# Mutating an antibody against a SnoaL-like protein

The target is a SnoaL-like domain-containing protein from a Nitrososphaerota archaeon. The site of interest spans a helical surface, nearby loops and a short stretch of strand.

Target sequence, possibly one domain of the full protein: MRVQEEERQKILSRVMAVPEAISMKNKSRILKMYDSFNPKFSSFEDVPDYSLVDGSRFRRFIEELSEIKSASIDRQKVRLDFLAKDVALVTGVDDWRIETRGRVSKGRSRFTIIFWRRGTWKVIHEHFTRIPRQKDG

The binder is an antibody Fv, which starts as: VH: EVQLQESGPSLVKPSQTLSLTCSVTGDLMSGVNWNWIRKFPGNKLEYMGYIDDKGTTYYSPSLKSRISITRDTSKNQHYLQLNSVTSEDTATYYCASTSDDLEGAMEYWGQGTTLTVSS VL: DIVMTQSHKFMSTSVGHRVSITCKASQDIRSYLAWYQQKPGQSPKLLIYWATIRKTGVPDRFTGSGSGTDFTLTISNVQSEDLADYFCQQGFTEPYTFGGGTKLEIK

Folding the sequences together gives this model.
């Protein structure tokens, strides 16, 4: 009865833990939440050149977190749907701010994240799409 | 589900090496850390370290020069070694498991084994 | 190391009452907080993790709350079998650290 609810809460906690681990630059905790050694792992990151990223390139991005001065991510509007017993679809919106080498970038992105339970729940795919900034009005 | 049980001597002399075994039964999934924790007389709990499913270890800084955690995956056993013990190492020793998705919480604990260091 | 403080070493209550056990972290640990129950002669049992998630099989009368540095375990409708030591533990950064415990006594 309560097993499905605990699994839902585990995934939701992980969804919220990813932005926190990024802001703290906790590489090892980020990498434990992603199934990046799985050959099925892929990602569309909200960075140029917007190509599909495999697990090895994703791990390289995480290693480069030390080059960021600061990151803050306000994750909102999170919705979780179980597509199967071991597969969950998560959607939401991020407001983010990243500072690198004296340059500040900020924006808003939609995300789609797929979790697959192969023992524990890990990200197998994520997709970020920038929401264009509206003009001042 | 996972069950853990500690075993080893109940008495060790000062300056000797403490050796404990944690025996694990149940389904061993990836992403599990195998931890050692001890509880001193006076009720204080101290985290000692872990070994993960890849064989990577972490040791608490206060113990780093004296501690070793190893494993034998064919026997589903993990081992704690603590060198040069003193009476201050007298405690109840627990092994415990952490799944990655419990965010550092220890889900399953062994029964504990009490070790006394006495001359 | 992150110091976890439980300001009350002992608390006393009666069956059917409500008690709150507090835990304070020496720095912001977000929600990386777990609560354990240890009954006399037993090993610790995980009650709550991620500050608020109740482990399967733990009665609904146990609830966790808080984030950042201040955390609370609330036991409503206390039962005689709730006689135990209660420990908090942070999982934010290694080495993980525990509070000193709060012993709940039932009159």
């Amino acid at each position: 009865m309560r097993v499905q609810e605990e699994e839902r809460q585990k995934i939701l906690s992980r969804v919220m833990a990813v932005p926190e681990a990024i802001s703290m630059k906790n590489k090892s905790r980020i990498l434990k939440m992603y199934d990046s050694f799985n050959p099925k792992f892929s990602s569309f990151e909200d960075v140029p050149d917007y190509s599909l990223v495999d697990g090895s390139r994703f791990r390289r991005f995480i290693e480069e977190l030390s080059e960021i001065k600061s990151a803050s991510i306000d994750r909102q509007k999170v919705r979780l749907d179980f597509l199967a017993k071991d597969v969950a679809l998560v959607t939401g919106v991020d407001d983010w701010r990243i500072e690198t080498r004296g340059r500040v970038s900020k924006g808003r992105s939609r995300f789609t994240i797929i979790f697959w339970r192969r023992g524990t729940w890990k990200v197998i795919h994520e997709h970020f799409t920038r929401i264009p900034r509206q003009k001042d009005g | 589900e996972v069950q853990l049980q500690e075993s080893g001597p109940s008495l060790v002399k000062p300056s000797q090496t403490l050796s404990l075994t944690c025996s694990v039964t149940g389904d061993l999934m990836s992403g599990v850390n195998w931890n050692w924790i001890r509880k001193f007389p006076g009720n204080k709990l101290e985290y000692m370290g872990y070994i993960d499913d890849k064989g990577t270890t972490y040791y608490s800084p206060s113990l780093k020069s004296r501690i070793s955690i190893t494993r034998d995956t064919s026997k589903n056993q993990h081992y704690l070694q603590l060198n040069s013990v003193t009476s201050e190492d007298t405690a109840t020793y627990y092994c415990a498991s952490t799944s990655d998705d419990l965010e550092g919480a220890m889900e399953y604990w062994g029964q504990g084994t009490t070790l006394t260091v006495s001359s | 190391d992150i110091v976890m403080t439980q300001s009350h070493k002992f608390m006393s209550t009666s069956v059917g009452h409500r008690v709150s056990i507090t835990c304070k972290a020496s720095q912001d640990i977000r929600s990386y907080l777990a609560w354990y129950q240890q009954k006399p002669g037993q090993s610790p049992k995980l009650l709550i993790y991620w500050a608020t998630i109740r482990k399967t099989g733990v009665p609904d009368r146990f609830t966790g709350s808080g984030s950042g540095t201040d955390f609370t375990l609330t036991i409503s409708n206390v039962q005689s079998e709730d006689l135990a030591d209660y420990f908090c533990q942070q999982g934010f950064t290694e080495p993980y650290t525990f509070g000193g415990g709060t012993k709940l006594e039932i009159k």

None of these binders has been made or tested, so all structures and binding effects are predictions. Binder residues carry H: for the heavy chain or L: for the light chain, and target residues have no prefix. Numbering is sequential along each chain. Each mutant is built on the running best and compared with it.

## 1. L:R30K

L:R30K likely makes the antibody a tighter binder, and it becomes the running best. The starting design has no reliable docking position, whereas the mutant settles with L:Lys30, in CDR-L1, grazing Glu20 and Met24. Such faint contacts do not explain the gain.

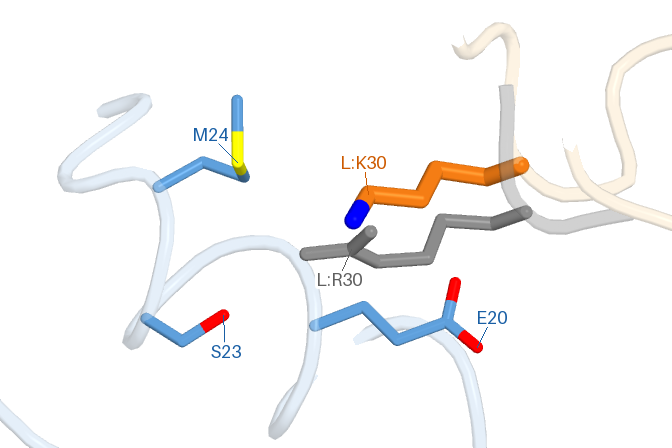
L:R30K near Glu20, Ser23 and Met24, with the old side chain in gray, the new one in orange and target residues in blue. Dashes in these pictures mark polar contacts in a single prediction; the description keeps to bonds found in a majority of the models.

## 2. H:E103R/L:T56I

With H:E103R/L:T56I, predicted binding falls sharply, and the mutant cannot be placed reliably. In the running best, H:Glu103 in CDR-H3 forms salt bridges with Arg14 and Arg29, while L:Thr56 in CDR-L2 hydrogen-bonds to Glu6 through backbone and side chain. Arginine would face like charges and isoleucine lacks a hydroxyl, so either could be responsible.

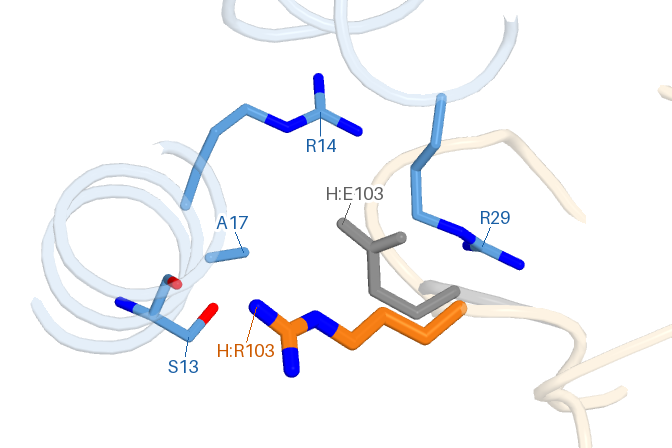
H:E103R laid onto the earlier pose, with Ser13, Arg14, Ala17 and Arg29.

## 3. H:D100H/H:L102Q

The H:D100H/H:L102Q variant loses much of its predicted affinity and has no dependable pose. Before these CDR-H3 changes, H:Asp100 pairs with Lys122, rests against Thr120 and hydrogen-bonds through its backbone to Arg14, while H:Leu102 only brushes Lys10. Losing the acid is a plausible cause, though the two mutations are not separated.

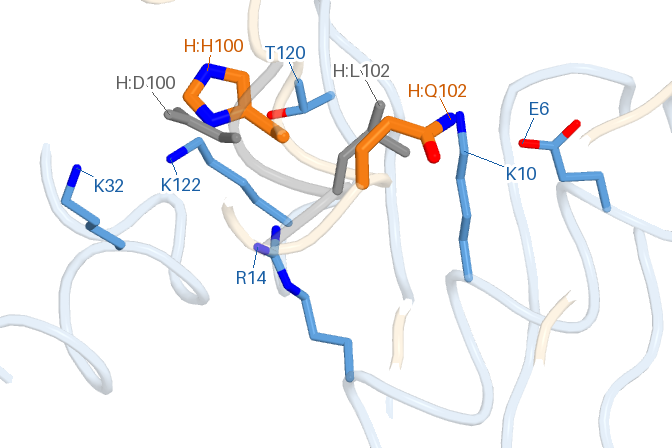
H:D100H/H:L102Q laid onto the earlier pose, with Lys10, Arg14, Thr120 and Lys122.

## 4. L:K55R

After L:K55R, computed affinity is about the same, so the lysine stays. In CDR-L2, L:Lys55 forms a salt bridge with Glu6, which arginine scarcely reaches. Keeping a positive charge nearby may be enough.

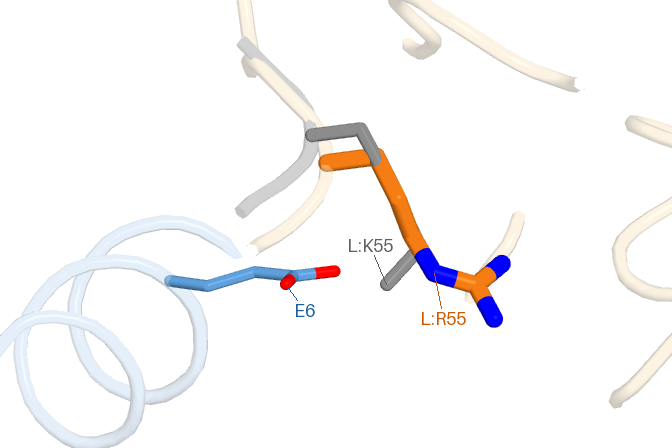
L:K55R beside Glu6.

## 5. L:Y32W

L:Y32W is predicted to enhance affinity and is carried forward. In CDR-L1, L:Tyr32 lies against Arg29, and tryptophan extends that contact to Ala17, Glu20 and Met24. L:Lys30 also gains a salt bridge with Glu20, although H:Asp100 loses its packing against Thr120. The larger ring probably helps by covering more of the helical surface.

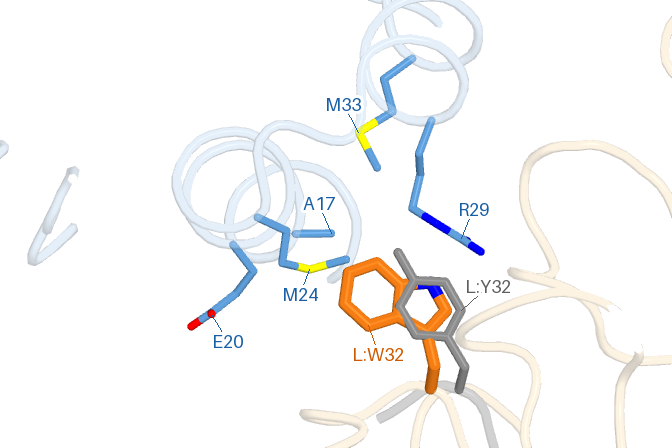
L:Y32W with Ala17, Glu20, Met24, Arg29 and Met33.

## 6. H:N33D/H:G104W

With H:N33D/H:G104W, affinity will probably drop steeply, and the pair is discarded. Neither H:Asn33 in CDR-H1 nor H:Gly104 in CDR-H3 has a consistent target contact beforehand, yet the mutant no longer docks convincingly. The contacts cannot say which change is responsible.

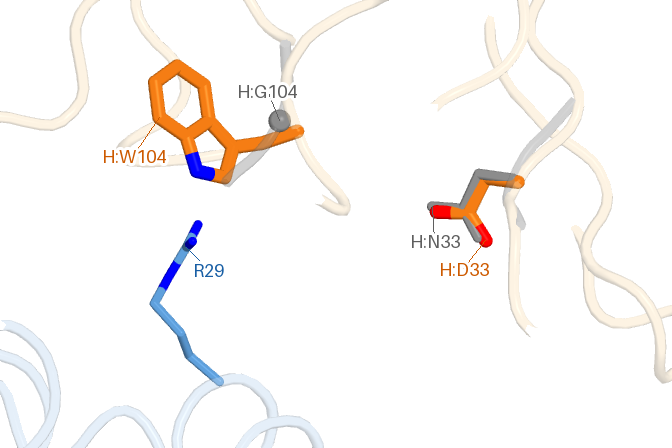
H:N33D/H:G104W laid onto the earlier pose, with Arg29.

## 7. H:G104W

H:G104W alone likely makes a far looser binder, again without a reliable pose. This mutation is therefore enough to account for the previous loss. Since the glycine holds no steady contact, a bulky ring may crowd the interface or distort CDR-H3.

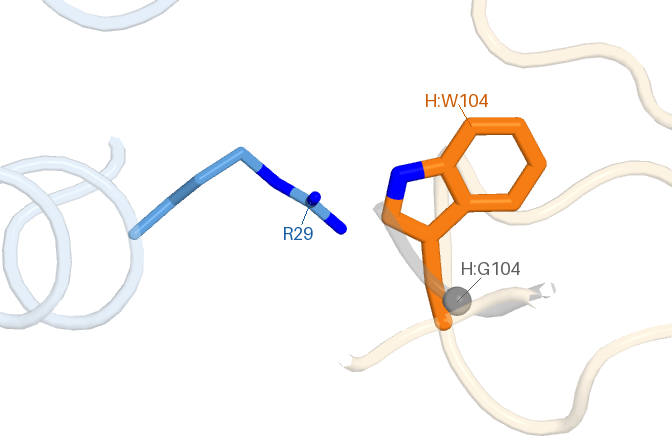
H:G104W laid onto the earlier pose, with Arg29.

## 8. L:G91S

Predicted binding stays put with L:G91S, and the running best is unchanged. Glycine and serine at this CDR-L3 position both hydrogen-bond to Arg29 through the backbone. Elsewhere, L:Trp32 gains a hydrogen bond to Glu20, while H:Met29 leaves Gly119 and the salt bridges from H:Glu103 to Arg29 and L:Lys30 to Glu20 disappear.

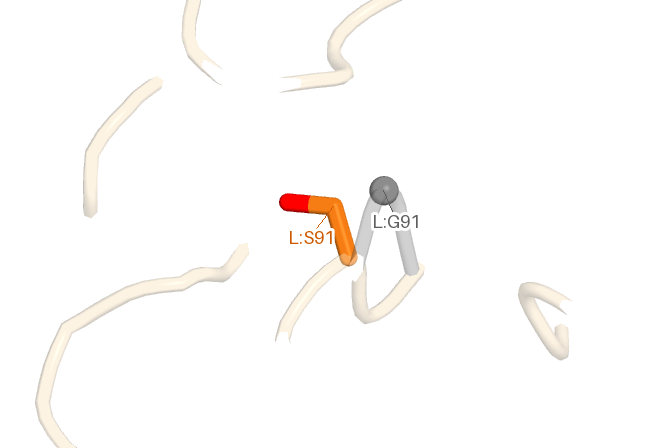
L:G91S, with no target residue close enough to draw.

## 9. H:M29I/H:T98S

The H:M29I/H:T98S variant gains predicted affinity and becomes the running best. H:Ile29 in CDR-H1 sits against Gly119 as methionine does, and neither residue at H:98 in CDR-H3 steadily touches the target. New hydrogen bonds run from H:Ser30 to the Arg118 backbone and from H:Asp101 to the Trp121 backbone. The loops may sit better, but neither mutation can be credited alone.

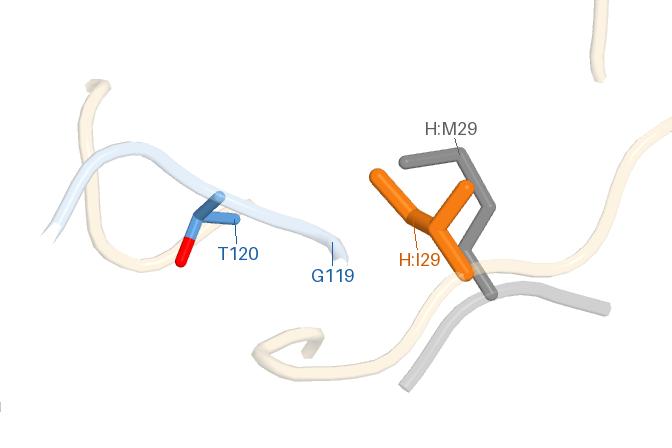
H:M29I beside Gly119 and Thr120.

## 10. H:N33D/L:G91S

After H:N33D/L:G91S, modelled affinity is much higher, and both mutations are kept. Where H:Asn33 only skims Lys32, aspartate forms a salt bridge, and H:Tyr50 and H:Asp52 gain contacts with the same lysine. L:Ser91 retains the backbone bond to Arg29. H:Asp100 gains a salt bridge with Arg14, while the H:Ser30 bond to Arg118 and the bridges from H:Glu103 to Arg29 and L:Lys30 to Glu20 are lost.

Since L:G91S alone is neutral in an earlier background, the new charge pair probably drives the gain, though the mutations may cooperate.

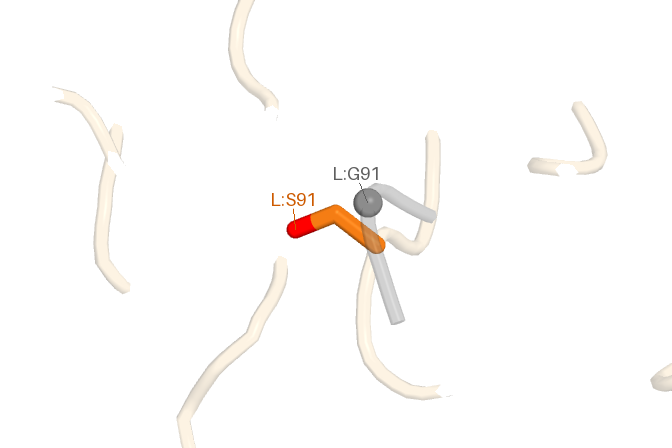
L:G91S, with no target residue within drawing range.

## 11. L:W50T

L:W50T is predicted to reduce affinity greatly. L:Trp50 in CDR-L2 covers Ser13 and Ala17, whereas threonine hardly reaches Ser13. H:Tyr50 and H:Asp52 also let go of Lys32, and H:Asp101 ends up near the like-charged Glu7. A broad ring over these small helix residues seems to steady the wider interface.

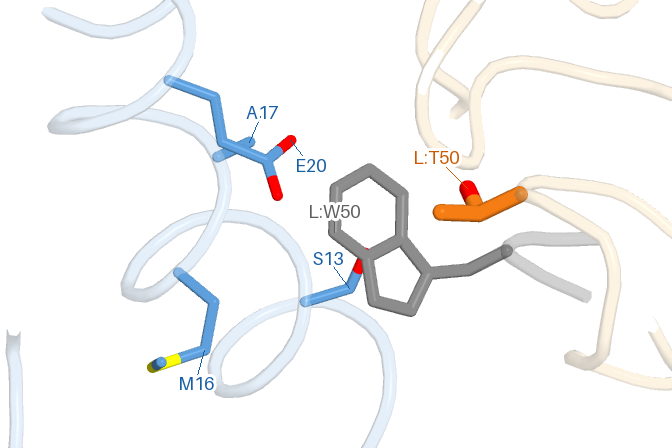
L:W50T with Ser13, Met16, Ala17 and Glu20.

## 12. L:Y96W

With L:Y96W, affinity will probably hold level, and the mutation is not kept. Either ring at this CDR-L3 position only grazes Arg29, so the extra bulk appears to add little. H:Asp52 loses its packing against Lys32 at no evident cost.

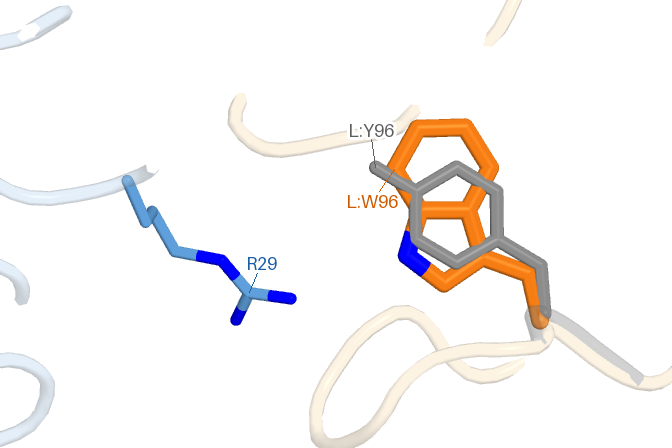
L:Y96W near Arg29.

## 13. L:K30H/L:E94D

L:K30H/L:E94D likely makes the binder much looser. L:His30 keeps the packing against Glu20 and adds a hydrogen bond. In CDR-L3, however, L:Glu94 hydrogen-bonds to Asn26 and forms a salt bridge with Arg29, and the shorter aspartate only brushes them. Lost reach is a reasonable explanation, although neither mutation is tried alone.

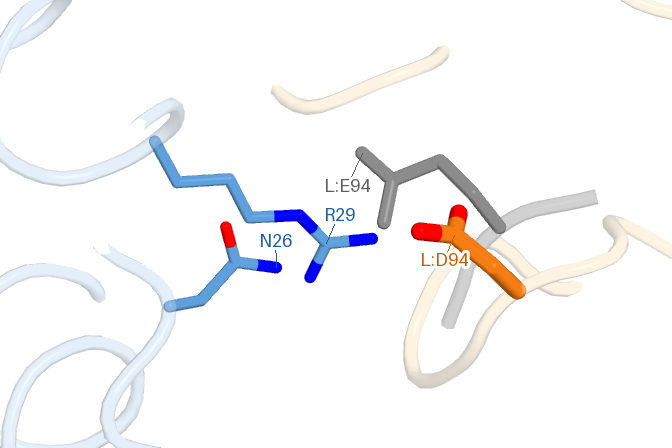
L:E94D with Asn26 and Arg29.

## 14. H:E103M/L:F92Q

Computed binding plunges with H:E103M/L:F92Q, leaving no trustworthy pose. In the running best, H:Glu103 pairs with Arg14 and touches Ala17, while L:Phe92 in CDR-L3 lies on Met24 and bonds to Arg29 through its backbone. The mutant removes both a charge and a hydrophobic ring, and either loss could matter.

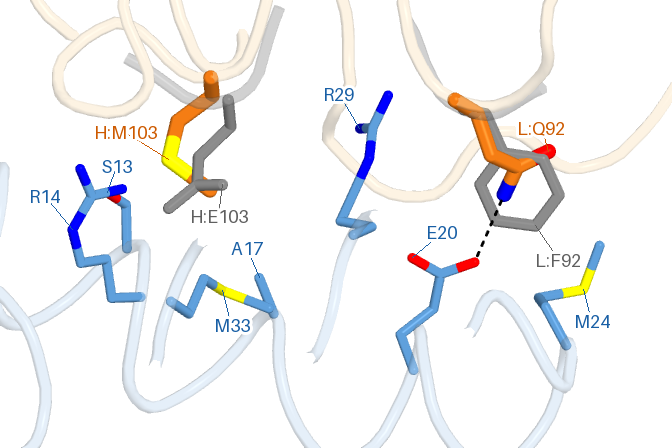
H:E103M/L:F92Q with Arg14, Ala17, Met24 and Arg29.

## 15. H:D101N

The H:D101N variant suffers a large loss of predicted affinity. Asparagine keeps this CDR-H3 residue's packing against Thr120 and Trp121 and its bond to the Trp121 backbone, but the salt bridge with Lys10 becomes simple packing. H:Ile29, H:Asp100 and L:Tyr49 also lose contacts. Because the two side chains are so similar in shape, the charge appears important.

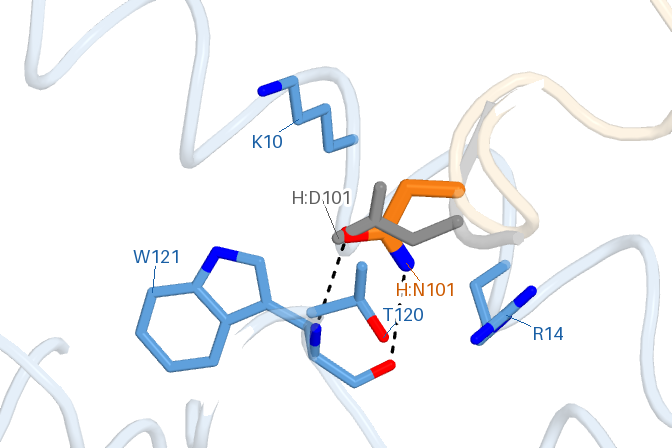
H:D101N with Lys10, Arg14, Thr120 and Trp121.

## 16. H:D101E/L:Y96L

After H:D101E/L:Y96L, expected affinity is far lower. Glutamate preserves the Lys10 salt bridge and the bond to the Trp121 backbone, but it stops packing against Trp121 and approaches Glu7. L:Leu96 loses tyrosine's faint touch on Arg29. Contacts with Gly119 and Lys32 thin out, although L:Trp50 gains Met16 and Glu20. The longer acid may fit poorly, but the leucine could contribute too.

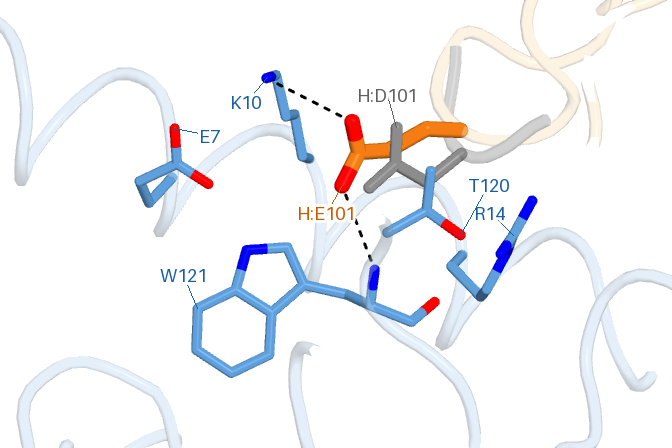
H:D101E with Glu7, Lys10, Thr120 and Trp121.

## 17. L:Y96R

L:Y96R is predicted to be affinity-neutral, so tyrosine stays. Arginine gives up the marginal contact with Arg29, and some contacts with Lys32 and Asn26 vanish elsewhere. The contacts do not explain why those losses cost so little.

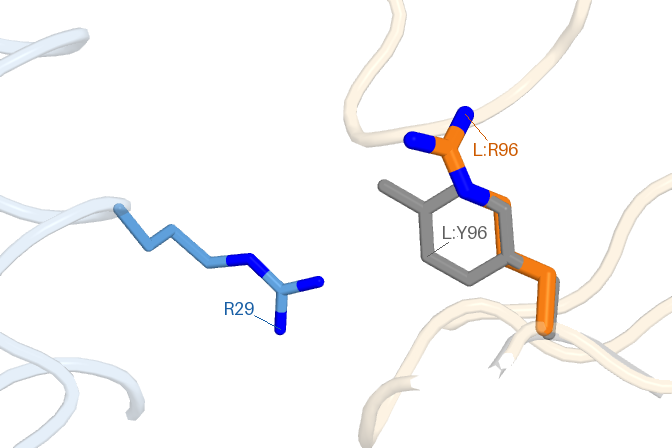
L:Y96R near Arg29.

## The best design

The overall best carries H:M29I/H:N33D/H:T98S and L:R30K/L:Y32W/L:G91S. It is predicted to bind far better than the start, with a confidently modelled interface.

Final sequence: VH: EVQLQESGPSLVKPSQTLSLTCSVTGDLISGVDWNWIRKFPGNKLEYMGYIDDKGTTYYSPSLKSRISITRDTSKNQHYLQLNSVTSEDTATYYCASSSDDLEGAMEYWGQGTTLTVSS VL: DIVMTQSHKFMSTSVGHRVSITCKASQDIKSWLAWYQQKPGQSPKLLIYWATIRKTGVPDRFTGSGSGTDFTLTISNVQSEDLADYFCQQSFTEPYTFGGGTKLEIK

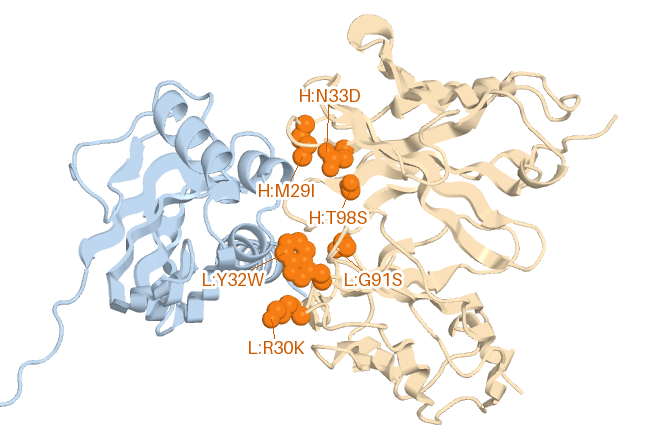
The final complex, with the target in pale blue, the binder in pale orange and side chains that differ from the start as orange spheres.

## What this target wants

The predictions favor acids facing the target's basic residues. In CDR-H3, H:Asp100 meets Arg14 and Lys122, H:Asp101 meets Lys10, and H:Glu103 meets Arg14. H:Asp33 and H:Asp52 hold Lys32 with help from H:Tyr50, while L:Glu94 reaches Arg29.

On the helical surface, they favor large aromatic side chains: L:Trp50 over Ser13 and Ala17, and L:Trp32 across Ala17, Met24 and Arg29, with L:Phe92 also against Met24. L:Tyr49, L:Lys55 and L:Thr56 supply polar partners for Glu6. There is some latitude at L:55, which accepts arginine, and at L:96, which accepts tryptophan or arginine.

The clearest things to avoid are neutralizing H:Asp101, shrinking L:Trp50 and putting a bulky ring at H:Gly104. Paired mutations also argue, less directly, against removing the acids at H:100 and H:103 or changing the length of those at H:101 and L:94.